# A nanobody against a ubiquitin-related modifier

The ubiquitin related modifier 1 family protein of Ruminiclostridium papyrosolvens ends in a glycine, the last of three in a row, so the tip of its chain offers a binder nothing but backbone. Two leucines precede these glycines, and nearby strands expose further hydrophobic side chains beside a polar loop and a helical arginine.

Target sequence: MVNVEVSKAICDIGTRQIENSNITISEMLNLLSQESEVFRRNVFTEENEISSHILIFVNSSDYRAKGGADYVLNDNDDIKILALLGGG

Starting nanobody: DVQLVESGGGLVNPGGSLRLSCAASGRTFSRSIMGWFRQAPGKEREFVVAIASGGATADAVSLEGRFTISRDNAKNTVYLQINSLRPEDTAVYYCASMGYYYSGGDKQVDNNQYWGQGTLVTVSS

In silico complex, binder last:
Amino acid sequence: MVNVEVSKAICDIGTRQIENSNITISEMLNLLSQESEVFRRNVFTEENEISSHILIFVNSSDYRAKGGADYVLNDNDDIKILALLGGG
Amino acid sequence: DVQLVESGGGLVNPGGSLRLSCAASGRTFSRSIMGWFRQAPGKEREFVVAIASGGATADAVSLEGRFTISRDNAKNTVYLQINSLRPEDTAVYYCASMGYYYSGGDKQVDNNQYWGQGTLVTVSS
């Protein structure tokens, strides 16, 4: 079981639990995009790449330090998806 | 090479406030995403807040806005302001650097997440 938390800055999904192991972060993001068009618009660029204002943590590690969007989810992983907003 | 040194931890009363500092050294500070994490006794380390080089921020939703990050590029320092302290905020607070994306967009850089040694915040009961 993987716990996924989506910041309200992105959309209203909130928290999800994913039963399936052996999916990648990319596949997980696609599943969430099927649930919410707002998620898709805020997370992906027009070229279907993950936007640079999106942070994804896997157990306190930036997903890019764990191999990027091809990282395969493990049971008990905690995933946090956040948006960098504002600026000043 | 990035080196991070936290300071400002200590014993505080509930309802109080505390400001933590993270002095960074290295040429990548101004291009890095900086963040704060914390680890309470017996728990996993958790994300608190992050700030991008341009000042955009993200924070953990469960912390209800009590934690504010800022950066001072002239001093190569990142700050964490903690307000309305509660006993459950007792933890070691870690500064982190996630230096990337100015070097080619979203490209991955191995070992680009650096940690300080942490500063202990204890909120009395």

All structures and binding effects here were computed, not measured. Numbering is sequential along each chain, rather than by an antibody scheme.

At the start, the nanobody's CDR2 lay along the target's Leu84 and Leu85. Framework Phe37 and Phe47 and CDR3 Met98 gathered around the target's Phe57, while the binder's Arg45 and Gln113 hydrogen-bonded to the loop containing the target's Ser60. Each trial changed the best nanobody so far, called the reference, and was compared with it.

## Tyrosine 100 to glycine, glutamine 108 to tryptophan

Binding was evaluated for glycine 100 with tryptophan 108, which together were predicted neither to help nor to hurt. In CDR3, Tyr100 had grazed the target's Arg64, whereas glycine made a backbone hydrogen bond to it. Neither residue at 108 made steady contact, and the reference stood.

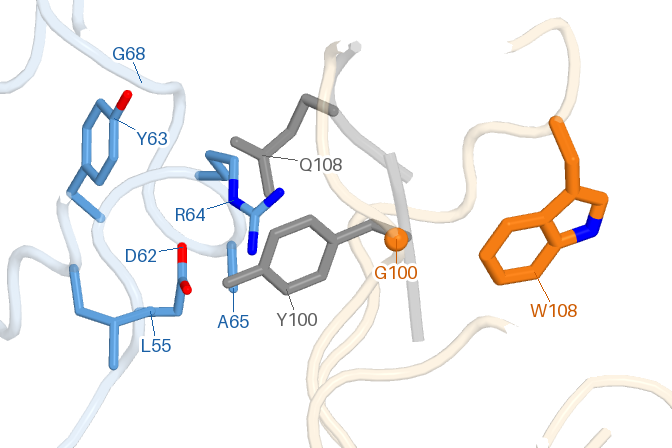
Tyrosine 100 to glycine and glutamine 108 to tryptophan near the target's Arg64, with old side chains gray, new ones orange and target residues blue. Only one of the repeated predictions is pictured each time, with dashes for its possible hydrogen bonds; some don't hold up in repeat predictions, and the text doesn't count them.

## Methionine 98 to leucine, glutamine 108 to glutamate

With leucine 98 and glutamate 108, the binder was predicted to be looser than the reference and could not be placed reliably. Met98 had rested against the target's Phe57, where branched leucine may fit less easily, although the added charge at 108 could also have mattered.

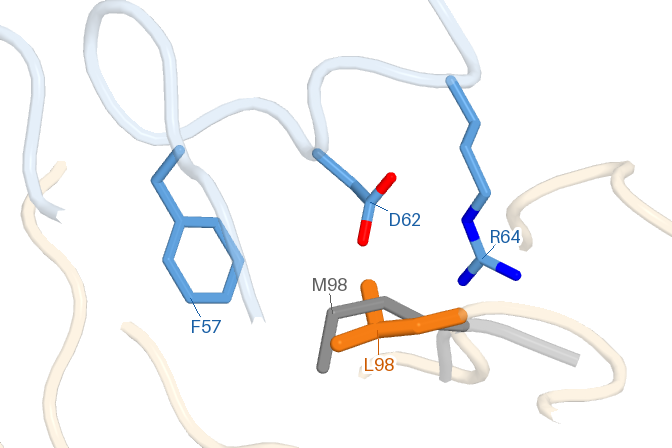
Methionine 98 to leucine, with the target's Phe57, Asp62 and Arg64.

## Alanine 50 to arginine

Predicted affinity fell sharply on changing alanine 50 to arginine, and the binding arrangement became uncertain. This CDR2 alanine had lightly touched the target's Leu55 and Leu84. A long, charged side chain probably found neither room nor a polar partner between the leucines.

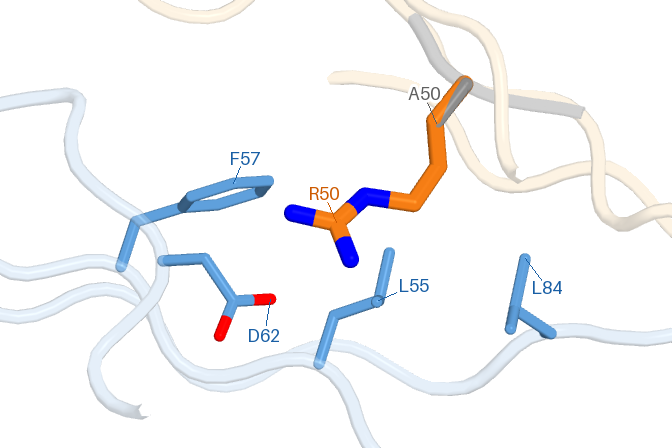
Alanine 50 to arginine, overlaid on the earlier pose, with the target's Leu55 and Leu84.

## Alanine 58 to valine

Changing alanine 58 to valine was predicted to hurt binding severely, leaving no dependable model of the complex. Ala58, in CDR2, had packed against the target's Leu84, apparently too closely to admit even valine's extra methyl groups.

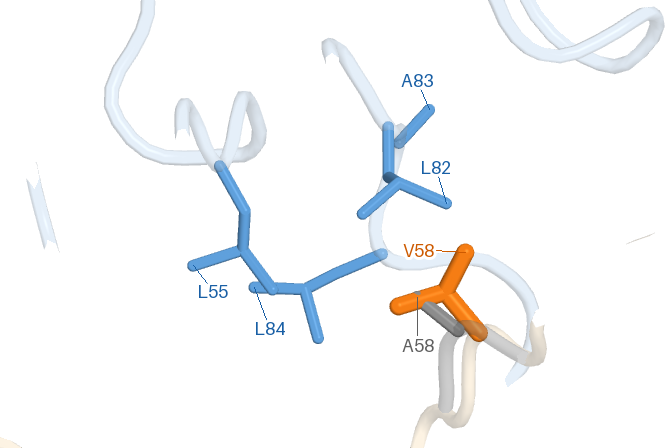
Alanine 58 to valine, overlaid on the earlier pose, with the target's Leu82 and Leu84.

## Isoleucine 33 to leucine

Isoleucine 33 to leucine gave a binder predicted to be tighter, which became the reference. In CDR1, isoleucine had only brushed the target's Leu55, but leucine packed against it, and framework Trp115 gained contact with the target's Ser60. Moving the side-chain branch outward may have improved the fit in this setting.

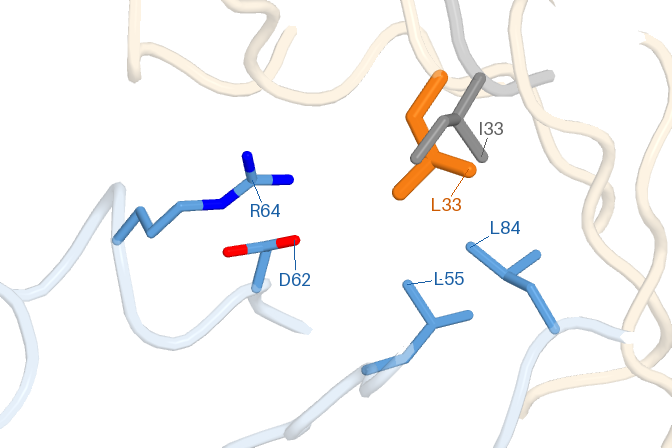
Isoleucine 33 to leucine, with the target's Leu55 and Leu84.

## Alanine 52 to aspartate, threonine 57 to valine

With aspartate 52 and valine 57, computed affinity improved over the reference, and both CDR2 replacements were carried forward. Position 52 still packed on the target's Leu84, and position 57 kept its backbone hydrogen bond with the target's Leu85. These unchanged contacts did not explain the gain, and neither replacement could be credited alone.

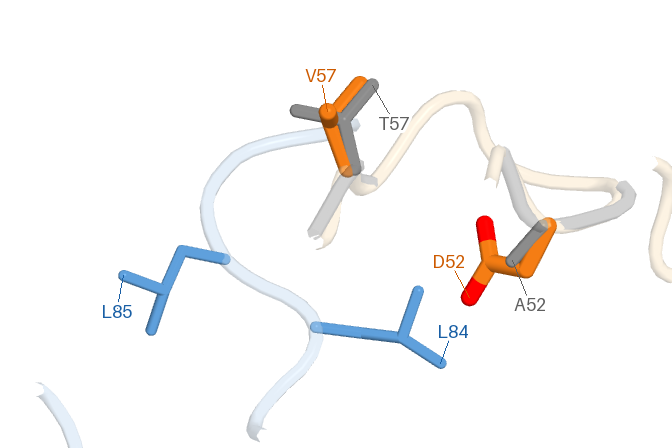
Alanine 52 to aspartate and threonine 57 to valine, with the target's Leu84 and Leu85.

## Leucine 33 to serine, methionine 98 to serine

Serines at 33 and 98 were predicted to hurt binding greatly, and no trustworthy pose emerged. Leu33 had covered the target's Leu55, while Met98 had packed on the target's Phe57 and Asp62 and made a backbone hydrogen bond to its Arg64. Small polar side chains presumably left the hydrophobic surface poorly covered.

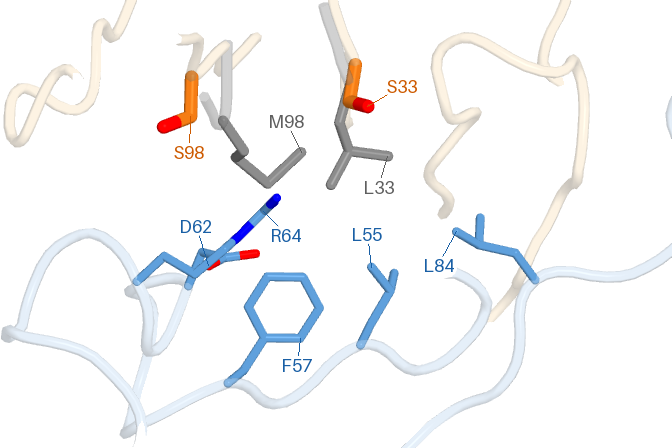
Leucine 33 and methionine 98 to serine, overlaid on the earlier pose, with the target's Leu55 and Phe57.

## Asparagine 112 to methionine

Asparagine 112 to methionine left the binder looser than the reference in prediction. Neither side chain at this CDR3 position touched the target steadily, but the binder's Trp115 lost contact with the target's Ser60. Asparagine may have helped shape the loop.

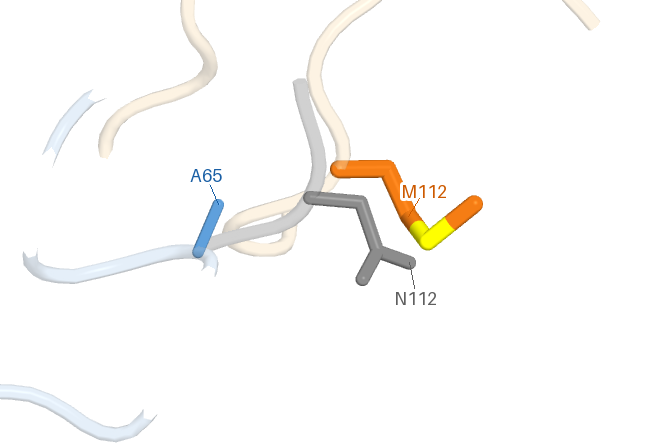
Asparagine 112 to methionine, with the target's Ala65.

## Tyrosine 101 to lysine

Expected affinity was about the same after changing tyrosine 101 to lysine, so the reference stayed. The CDR3 tyrosine had skimmed the target's Arg64, and lysine made no lasting contact, suggesting that this peripheral touch contributed little.

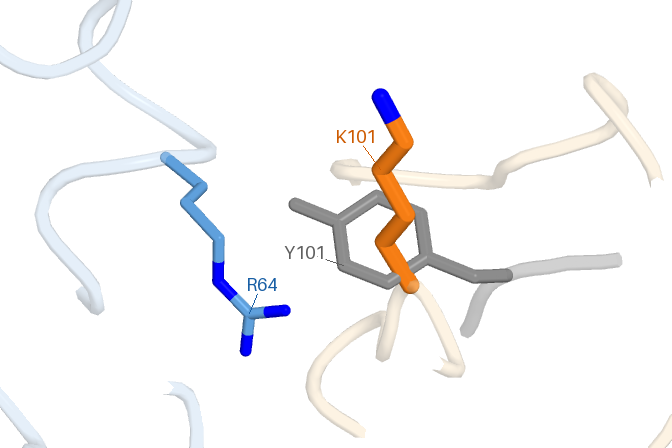
Tyrosine 101 to lysine, with the target's Arg64.

## Glycine 54 to alanine, asparagine 112 to phenylalanine

Alanine 54 with phenylalanine 112 was predicted to hurt binding badly, and the complex could not be modelled with confidence. Gly54, in CDR2, had made a backbone hydrogen bond with the target's terminal Gly88. The two effects were not separated, but the earlier methionine result cast suspicion on a hydrophobic residue at 112.

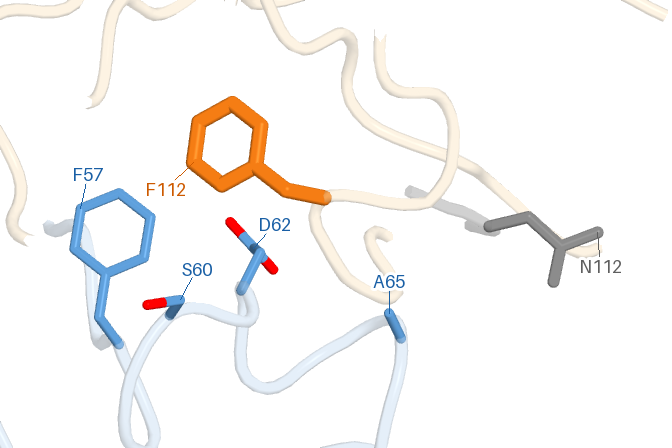
Asparagine 112 to phenylalanine, overlaid on the earlier pose, with the target's Ser60, Asp62 and Ala65.

## Alanine 56 to isoleucine

Alanine 56 to isoleucine gave a binder predicted to be far looser, with no settled placement. The CDR2 alanine had nestled against the target's Leu84 and Leu85. Isoleucine matched their chemistry but was probably too bulky.

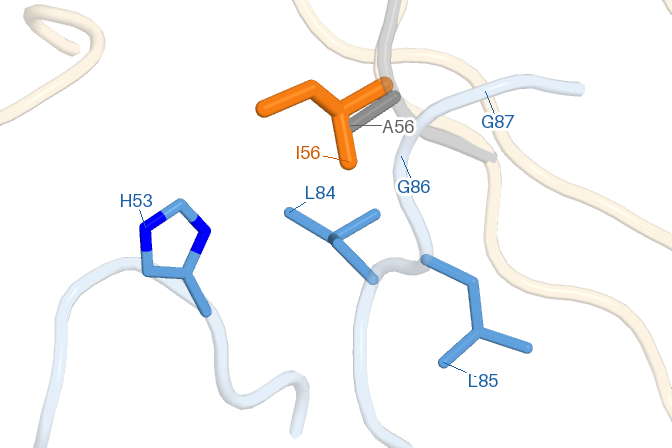
Alanine 56 to isoleucine, with the target's Leu84, Leu85 and Gly86.

## Glycine 55 to threonine, alanine 56 to leucine

Computed affinity dropped steeply with threonine 55 and leucine 56, and the pose was again unreliable. Gly55 had only grazed the target's Gly87. Crowding where Ala56 had met the target's leucines was a plausible cause, though threonine may also have strained the loop.

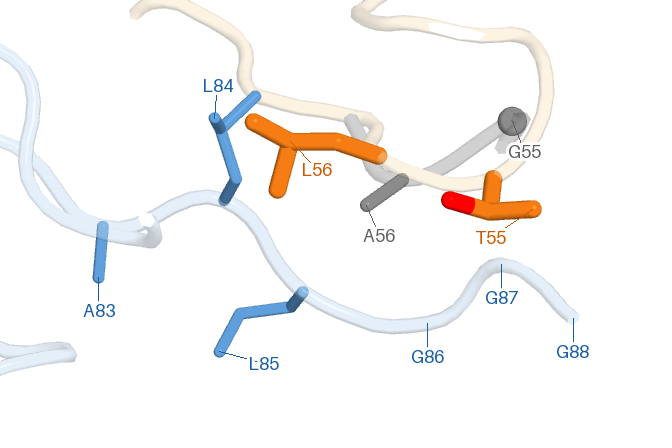
Glycine 55 to threonine and alanine 56 to leucine, overlaid on the earlier pose, with the target's Leu84 through Gly88.

## Leucine 33 to isoleucine, glycine 54 to serine

Binding was evaluated for isoleucine 33 with serine 54, which made little predicted difference and were not adopted. Serine preserved the backbone hydrogen bond with the target's Gly88. Isoleucine now packed on the target's Leu55 as leucine had, so leucine's earlier advantage may have depended on its surroundings.

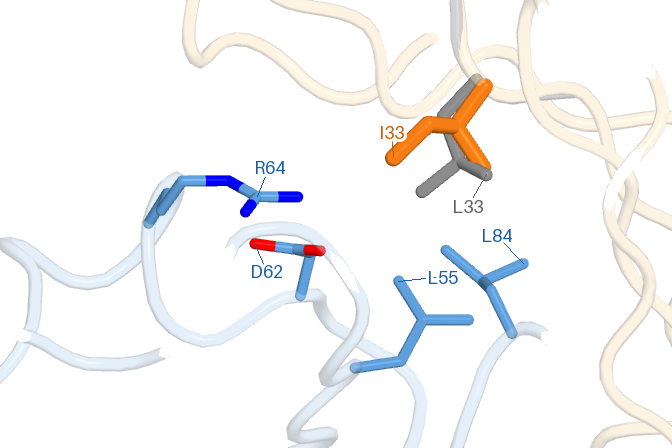
Leucine 33 to isoleucine, with the target's Leu55 and Leu84.

## Glycine 55 to leucine, glutamine 113 to arginine

With leucine 55 and arginine 113, the binder was expected to be much looser, and its position became doubtful. Gln113 had hydrogen-bonded to the backbone of the target's Ser60 and Asp62 and packed on its Ser61. Arginine is longer and only donates hydrogen bonds, so it may not have reproduced that fit; leucine added bulk near the target's Gly87.

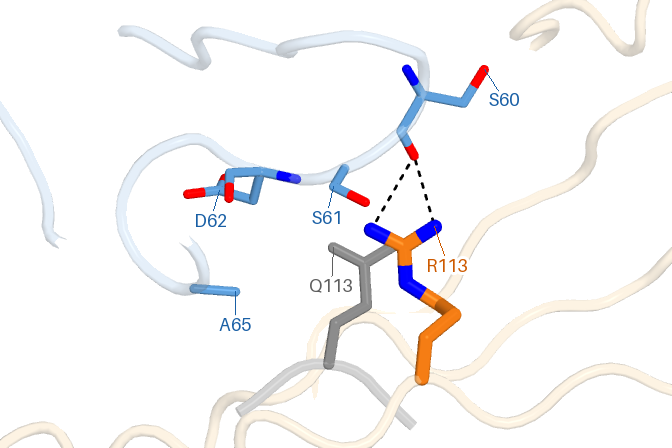
Glutamine 113 to arginine, with the target's Ser60, Ser61 and Asp62.

## Glycine 55 to leucine, asparagine 111 to glutamine

Predicted affinity diminished with leucine 55 and glutamine 111. Leucine grazed the target's Gly87 as glycine had. In CDR3, Asn111 had packed on the target's Arg64, whereas the longer glutamine merely brushed that residue and the neighboring Ala65. A pose survived with Leu55 here, suggesting that Arg113 contributed to the previous, larger loss.

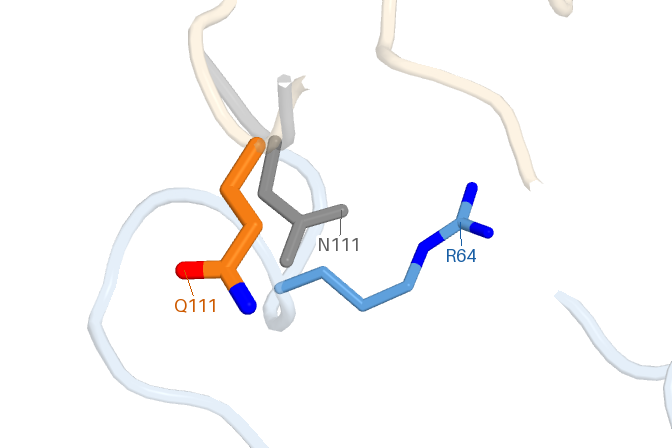
Asparagine 111 to glutamine, with the target's Arg64.

## Glycine 54 to tyrosine

Glycine 54 to tyrosine was predicted neither to help nor to hurt binding, and the reference remained. The hydrogen bond with the target's Gly88 persisted, as it needed only backbone atoms. Tolerance of both serine and tyrosine here pointed further toward Phe112 in the earlier pairing with Ala54.

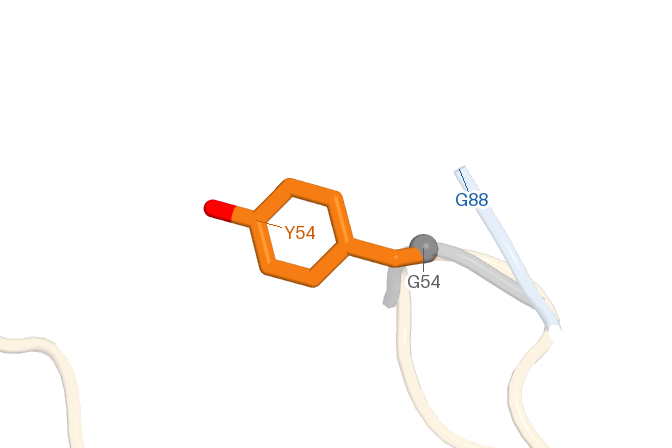
Glycine 54 to tyrosine, with the target's Gly88.

## Tyrosine 100 to proline, asparagine 111 to threonine

Proline 100 with threonine 111 gave a binder modelled as tighter, which became the reference. Tyr100 had by then no steady contact, but proline packed on the target's Arg64. Threonine kept asparagine's packing on that arginine and added a hydrogen bond to its backbone. Proline may also have stiffened CDR3, although the credit belonged to the pair.

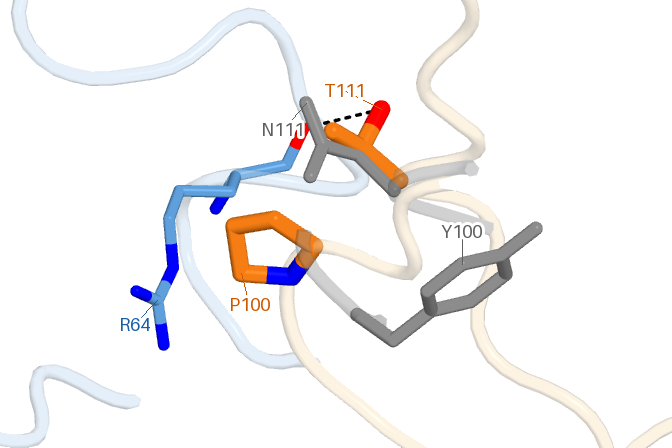
Tyrosine 100 to proline and asparagine 111 to threonine, with the target's Arg64.

## Aspartate 52 to serine, alanine 56 to serine

Expected affinity fell below the reference with serines at 52 and 56. Both still packed on the target's Leu84, but position 56 lost contact with the target's Leu85, and the binder's Pro100 no longer packed on the target's Arg64. A hydroxyl at 56 may have suited the leucines poorly, though losing Asp52 could also have mattered.

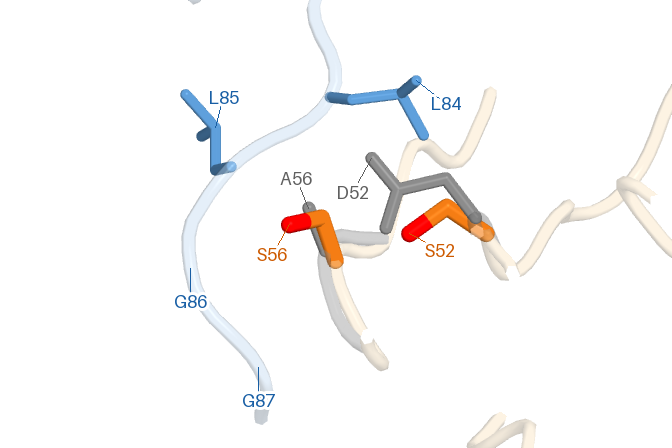
Aspartate 52 and alanine 56 to serine, with the target's Leu84 and Leu85.

## The resulting nanobody

The best design carried Leu33, Asp52, Val57, Pro100 and Thr111. It was predicted to bind far better than the starting nanobody, through a confidently modelled interface.

Final sequence: DVQLVESGGGLVNPGGSLRLSCAASGRTFSRSLMGWFRQAPGKEREFVVAIDSGGAVADAVSLEGRFTISRDNAKNTVYLQINSLRPEDTAVYYCASMGPYYSGGDKQVDTNQYWGQGTLVTVSS

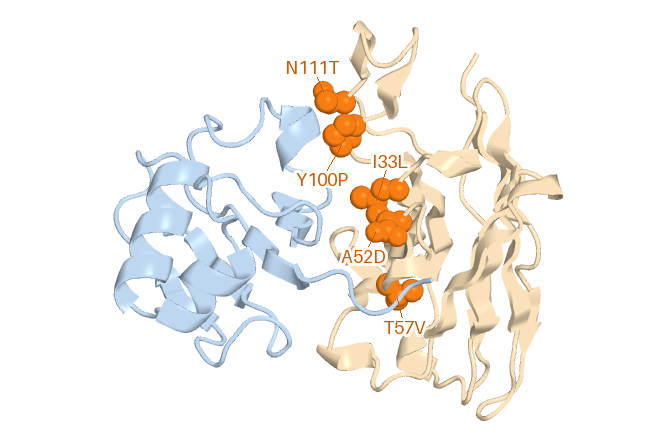
The final complex, with the target pale blue, the nanobody pale orange and side chains that differ from the start as orange spheres.

## What the predictions favored

The predictions favored hydrophobic cover for the target's strands: binder Leu33, or in one setting isoleucine, on Leu55, and Phe37, Phe47 and Met98 around Phe57. Along the target's tail they favored small residues, with binder alanines at 50, 56 and 58, Asp52 paired with Val57, and backbone hydrogen bonds from positions 57 and 54 to the target's Leu85 and Gly88. At the polar edge, they favored binder Gln113 and Trp115 by the target's Ser60, and compact Pro100 and Thr111 on its Arg64.

Binder positions 54 and 101 appeared permissive. The predictions argued against bulk at 50, 56 or 58, serines at both 33 and 98, and large hydrophobic residues at 112, and more tentatively against replacing Gly55 or Gln113.